Interviewer: Which surface of the target, a bacterial HxlR family transcriptional regulator, does this nanobody cover? Here are the two chains.

Target: MSDHDVFLADCPARSTLNLIADTWSVVVVFGLGGGPRRYSDLRDRIGGISNKMLTQTLRKLERNGLVERRDLATAPAGVEYRLTELGRSLLGPVTVLARWAEDHAEELAGEDGP

Starting nanobody: QVQLQESGGGLVQAGGSLRLSCAASGRTLSRGDAGWFRQAPGKEREFVATIRLSDGRTYYTDSVKGRFTISRDNAKNTVYLQMNSLKPDDTAVYYCAARRYAYVLADHELAYRYWGQGTQVTVSS

Predicted starting complex, target first:
Amino acid sequence: MSDHDVFLADCPARSTLNLIADTWSVVVVFGLGGGPRRYSDLRDRIGGISNKMLTQTLRKLERNGLVERRDLATAPAGVEYRLTELGRSLLGPVTVLARWAEDHAEELAGEDGP
Amino acid sequence: QVQLQESGGGLVQAGGSLRLSCAASGRTLSRGDAGWFRQAPGKEREFVATIRLSDGRTYYTDSVKGRFTISRDNAKNTVYLQMNSLKPDDTAVYYCAARRYAYVLADHELAYRYWGQGTQVTVSS
């Protein structure tokens, strides 16, 4: 693997970029940034997400080691999701992107158009 | 390019009440969130409460539930924190925080783009 060719299809860095290119992955990471959440709490915090999309997104993040699931023994029994240490390391980079998008939303959306 | 100005801090006896205000100016926050964090001496800044400005949905840290109420007046671009049944442990600098676009209600500092300078709340016994 050449470290200079991040855009090659088999480059590990490109796989990482694809992982976070999805809107729901970014939103779920932000939603877990304050600590562990039960599924329903996380869904309620994320406007517009369906159960299907939240489940698929959590599974993707868990498969990639960014989120972990914990079975709870408390009543009612259930599960929590939390960011792993690696998942937490994404908060900084994602924040930079989110702030850029916020700063430029009107330009990109054409709200100040002709 | 949102500027936040807190007011309403001060000294109050335990059991008392204070109302903090956070006035926003600049770009609109109507699609965003606004909230409050606090920092006690020698401690990390911690989340207190947030409100989604479009629909008024609120979230609170556990230690303030039932005692603190966050609210908004969108016409005045102002967010309020009503603090009742104050305890010495509530002593801190309280910071208003906001962002223009809320795609998730978040309770951590990195989610918030704009910050006020802080207002001191001191609760004496």

Designer: A mostly helical one, covered chiefly by CDR3. It includes a hydrophobic patch at V27, F30 and I46, the charged R37 and R45, and an acidic stretch at E102, D103 and E106. Numbering is sequential along each chain, with no antibody scheme. All structures and outcomes here are model predictions, untested by experiment.

Interviewer: Suppose we put Y103I and L105G into CDR3. Is that an upgrade?

Designer: No, a predicted downgrade, so the starting design remains the baseline, our best so far. Binder Y103 rests on target V27, while L105 packs against target R45 and hydrogen-bonds to it through the backbone. The mutant has no reliable pose. Glycine may loosen the loop, but neither mutation is isolated.

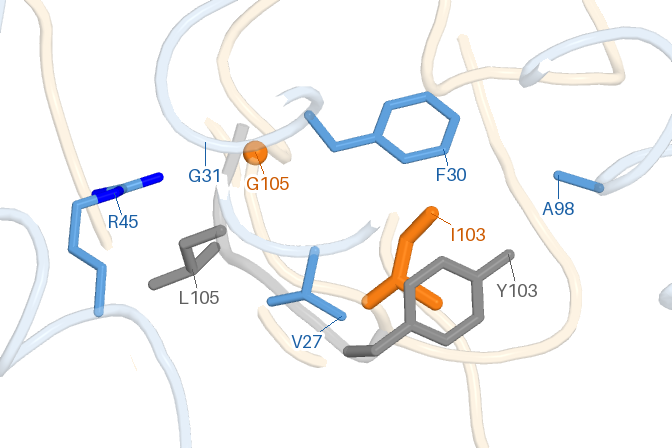
Y103I and L105G near target V27, F30 and R45, with old side chains gray, new ones orange and target residues blue. Throughout, dashed lines are the polar contacts of just the one model drawn; the text goes by what most predictions agree on, which may be fewer bonds.

Interviewer: Would V104W be preferred over the baseline?

Designer: No, the baseline is predicted to bind far better. Binder V104 nestles among target V27, F30, R45 and I46, and with tryptophan no convincing complex emerges. The large ring probably cannot fit.

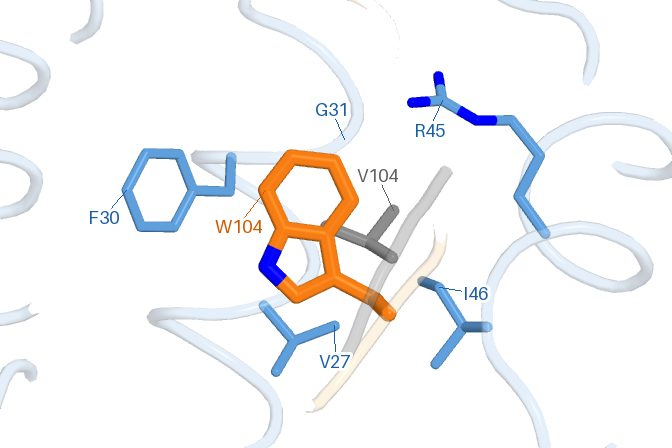
V104W beside target V27, F30, G31, R45 and I46.

Interviewer: Should I prioritize L105T?

Designer: Yes, predicted binding rises, and this becomes the baseline. Threonine keeps leucine's packing and backbone hydrogen bonds with target R45. Elsewhere, binder Y59 gains a hydrogen bond to target D44, and binder R99 a salt bridge to target E102. A smaller, beta-branched residue may help the loop settle.

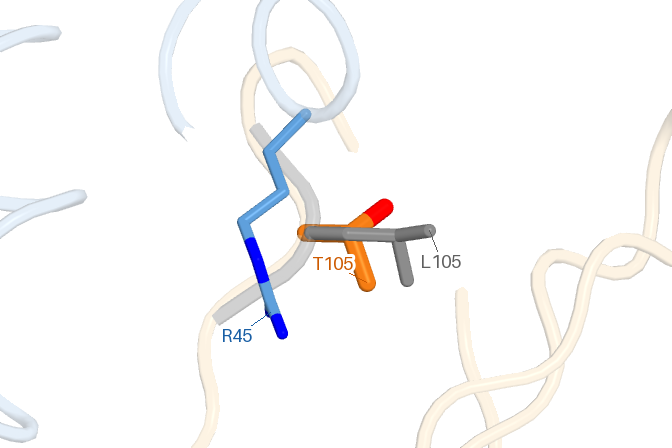
L105T next to target R45.

Interviewer: Is a mutant with V104I and A111P a stronger binder or a weaker one?

Designer: Much weaker, by prediction. Binder V104 and A111, both in CDR3, touch target F30 in the baseline, but the mutant finds no dependable placement. This pair alone cannot tell us which mutation is responsible.

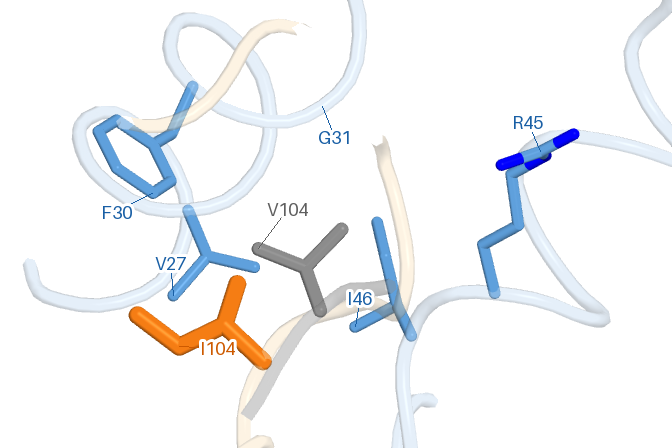
V104I, overlaid on the baseline pose, with target V27, F30 and I46.

Interviewer: Do V104I, T105L and A111P together weaken binding?

Designer: Yes, it is predicted to be far weaker. The baseline's contacts with target F30 and R45 give way to an uncertain pose. Leucine bonds to R45 in the starting design, yet restoring it does not rescue the other two mutations.

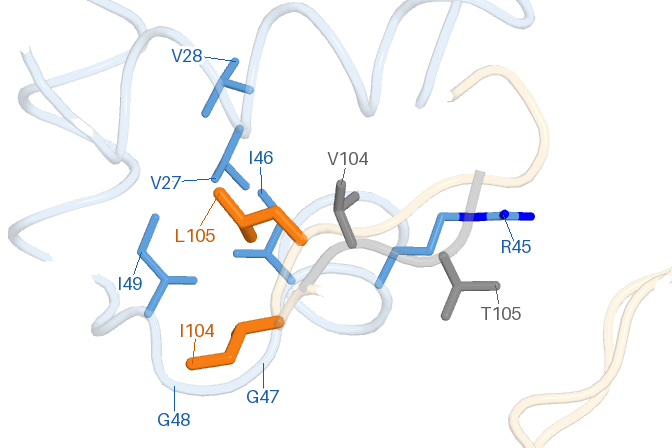
V104I and T105L, overlaid on the baseline pose, near target V27, R45 and I46.

Interviewer: After A111P alone, does binding go down?

Designer: Yes, predicted binding drops sharply. Alanine's methyl group lies against target F30, and with proline the binder has no clear pose. Proline restricts the backbone and removes its amide hydrogen, which may distort CDR3. This mutation could account for both preceding results.

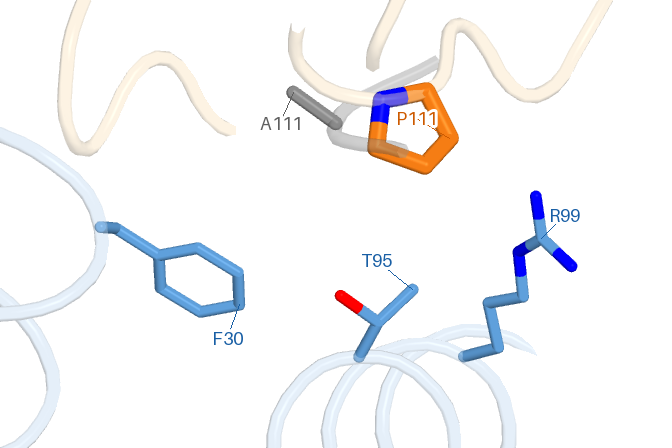
A111P with target F30, T95 and R99.

Interviewer: Suppose we make only V104I. An upgrade?

Designer: No, a computed downgrade. Isoleucine keeps valine's contacts with target V27, F30, R45 and I46 and adds G31, while binder D107 gains a salt bridge to R45. Those contacts do not explain the loss. Considering tryptophan too, I infer that there is little room beyond valine.

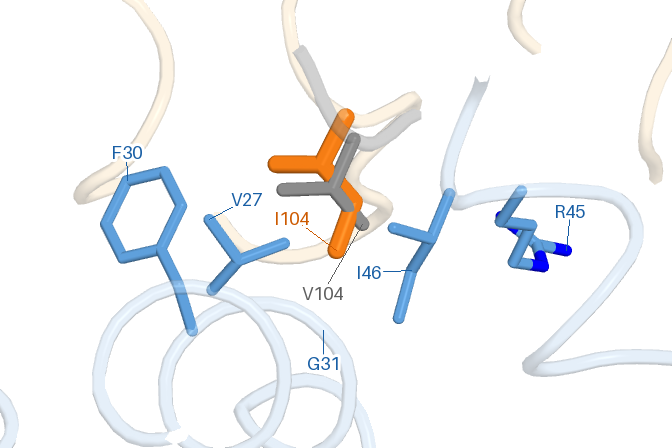
V104I among target V27, F30, G31, R45 and I46.

Interviewer: Would Y101F with R113E, both in CDR3, be preferred?

Designer: No, the predictions strongly favor the baseline. There, binder Y101 lies on target E102 and A105 and hydrogen-bonds to E106, while binder R113 leans on target R99 and pairs with D103. The mutant's pose is unresolved. Glutamate could be repelled by D103, but the tyrosine hydroxyl disappears too, so the cause is uncertain.

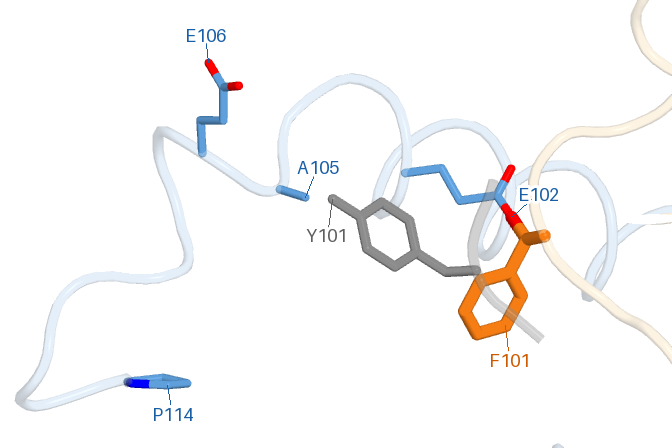
Y101F near target E102, A105 and E106.

Interviewer: Should I prioritize Y101R?

Designer: No, expected binding falls steeply. Arginine looks like a match for target E102 and E106, yet no credible pose replaces the tyrosine's. Packing a flat ring against this helix seems to matter more than complementary charge.

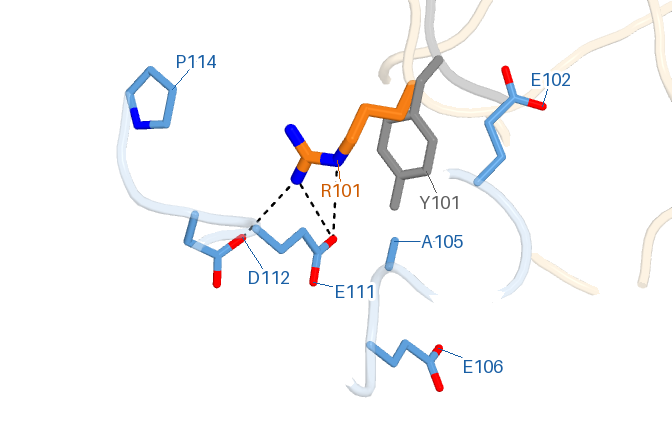
Y101R near target E102, A105, E106 and E111.

Interviewer: Stronger or weaker with V104I and H108D?

Designer: Far weaker in the prediction, with no settled pose. Binder H108, in CDR3, hydrogen-bonds to the backbone of target F30 and covers F30, G33 and G34. Aspartate lacks both the ring and its hydrogen-bond donor. Since V104I alone costs less, H108D probably adds to the damage.

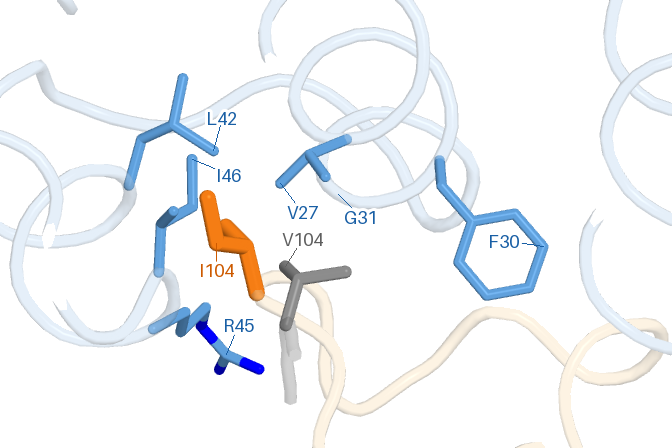
V104I, overlaid on the baseline pose, near target V27, F30 and I46.

Interviewer: Does R113Y make this a weaker binder?

Designer: No, predicted binding is about unchanged, and we keep arginine. Tyrosine gives up the salt bridge to target D103, but packs on target R99 and E102 and hydrogen-bonds to the R99 backbone. Binder Y101 gains a hydrogen bond, while binder T105 loses packing and L110 a hydrogen bond. The exchanges apparently balance, so that salt bridge looks replaceable.

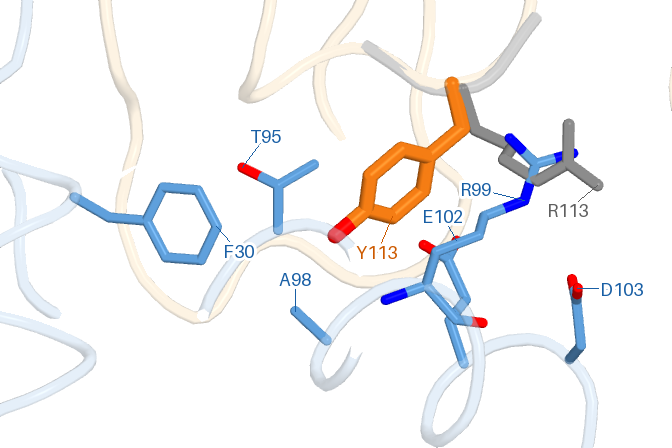
R113Y with target R99, E102 and D103.

Interviewer: After R57K in CDR2 and R99V in CDR3, does binding go down?

Designer: No, it is predicted to go up, and both join the baseline. Lysine retains the salt bridge to target D44, without arginine's packing. Binder V99 only grazes target E102, losing that salt bridge, but neighboring R100 gains packing and a backbone hydrogen bond there, and V104 reaches target G31. Binder T105 loses packing and L110 a hydrogen bond. Valine may make room for R100, though neither mutation can be credited separately.

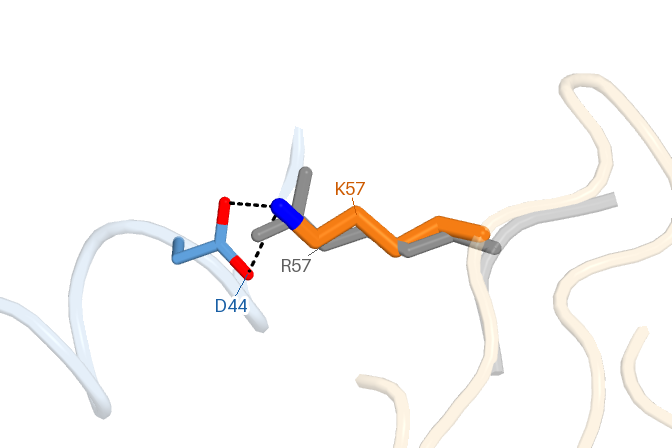
R57K beside target D44.

Interviewer: Suppose we combine V104I, A111P and Y114K. Is that an upgrade?

Designer: No, a large predicted downgrade, without a trustworthy pose. The first two again alter residues against target F30, and each is unfavorable alone. Binder Y114, late in CDR3, merely brushes target E102 and D103. Lysine could suit those acids, but its own effect is hidden.

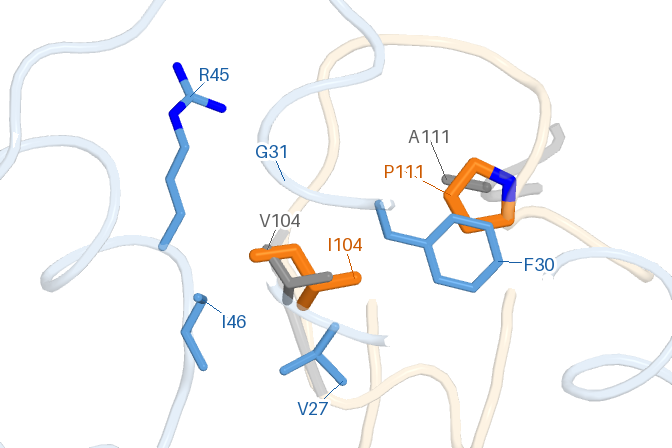
V104I and A111P with target V27, F30 and I46.

Interviewer: Would V104I with T105L be preferred?

Designer: No, the baseline is expected to bind better. Isoleucine now touches only target V27 and F30, losing G31, R45 and I46. Leucine packs against R45 but loses the backbone-to-backbone bond, and binder Y59 lets go of target D44. The loop seems less well seated, consistent with the earlier preferences for valine and threonine.

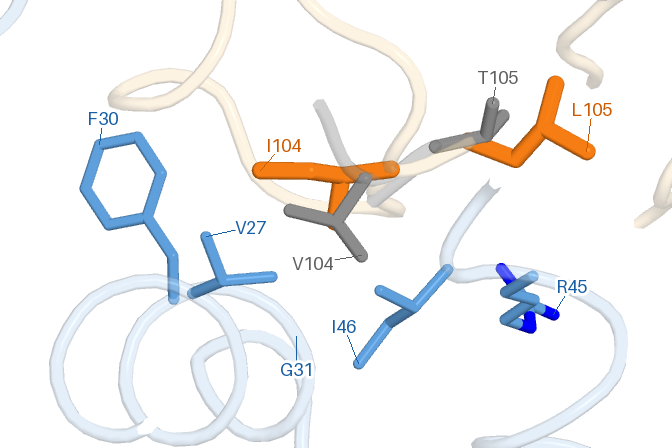
V104I and T105L near target V27, F30, R45 and I46.

Interviewer: Should I prioritize Y101F, Y103R and Y112F, all in CDR3?

Designer: Yes, computed binding rises, and all three enter the baseline. Binder F101 keeps the ring against target E102 and A105. Where Y103 makes only glancing contacts, binder R103 packs on target V27 and forms a backbone-to-backbone hydrogen bond with G47. Binder F112 turns a faint contact with target R99 into a backbone hydrogen bond, and binder Q1 and R100 gain bonds to the target backbone. The credit belongs to the set, though tolerance of F101 points toward R113E as the earlier problem.

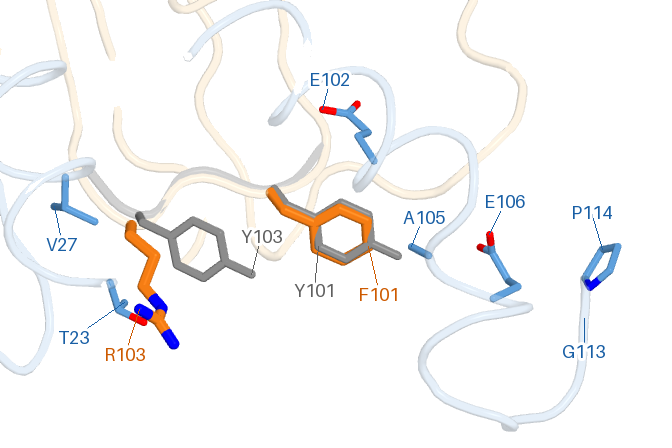
Y103R and Y101F near target V27, E102, A105 and E106.

Interviewer: Stronger or weaker with R27L in CDR1, plus D107N and R113W in CDR3?

Designer: Much weaker, as modelled, and the pose becomes uncertain. These remove the charges behind three salt bridges: binder R27 to target E106, binder D107 to target R37, and binder R113 to target D103. Since R113Y is tolerated, I suspect the other two losses or tryptophan's bulk, but cannot separate them.

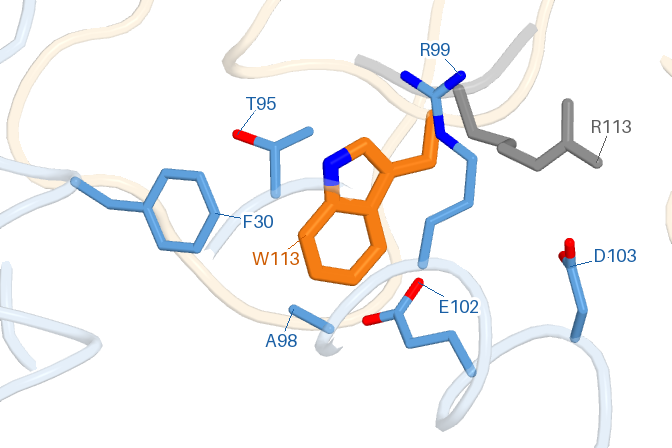
R113W near target R99, E102 and D103.

Interviewer: Do F101Y and T105F weaken binding?

Designer: Yes, greatly in the prediction, so the baseline stands. Binder F105 packs on target G31, R37 and R45, but threonine's backbone bonds to R45 vanish and the pose shifts. Binder Y101 touches target E102 without A105. Binder Y59 gains a hydrogen bond to R45, while binder Q1, R27 and R52 lose contacts. Earlier baselines accommodate Y101, so the bulky ring at 105 is the likelier cause.

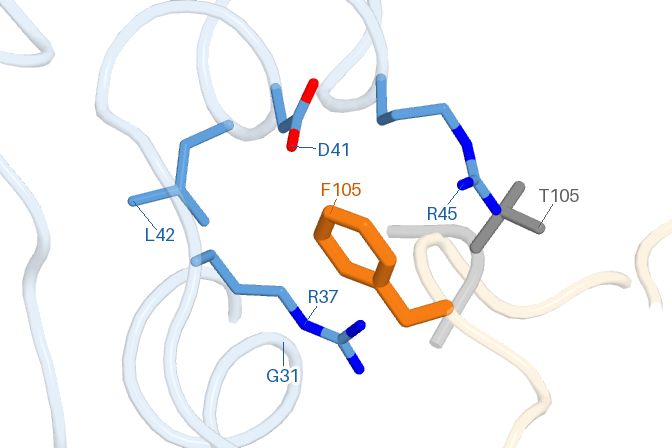
T105F among target G31, R37, D41 and R45.

Interviewer: Which design is best overall?

Designer: The one carrying R57K, R99V, Y101F, Y103R, L105T and Y112F. It is predicted to bind far better than the start, with a confidently modelled interface.

Final nanobody: QVQLQESGGGLVQAGGSLRLSCAASGRTLSRGDAGWFRQAPGKEREFVATIRLSDGKTYYTDSVKGRFTISRDNAKNTVYLQMNSLKPDDTAVYYCAAVRFARVTADHELAFRYWGQGTQVTVSS

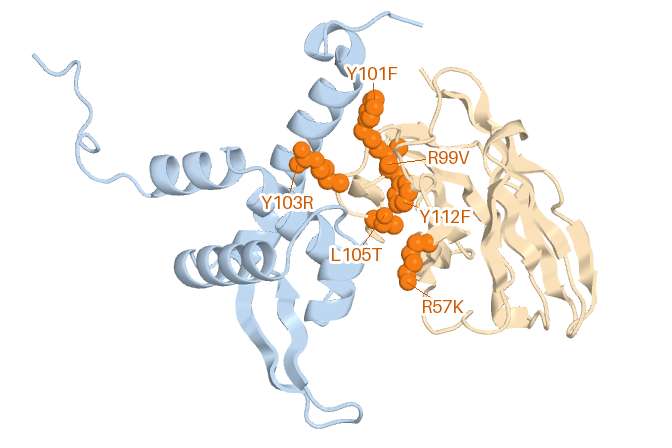
The final complex, with the target pale blue, the binder pale orange and side chains that differ from the start as orange spheres.

Interviewer: What does this target want from a binder?

Designer: The predictions favor a CDR3 with compact residues at its center: valine at 104 in the target's V27, F30 and I46 patch, threonine at 105 with its backbone bonded to target R45, and alanine at 111 against target F30. They favor an aromatic ring at binder 101, and support keeping H108 over target F30, G33 and G34.

Around that core, the favored design matches charges, with binder R27 and R100 facing target E106, binder K57 facing target D44, and binder D107 facing target R37. Binder 113 accepts arginine or tyrosine, while binder V99, R103 and F112 are supported only in combination.

The predictions argue most clearly against larger residues at 104, proline at 111 and arginine at 101. On evidence from combined mutants, they also discourage glycine or phenylalanine at 105, acids at 108 or 113, and removing several salt bridges at once.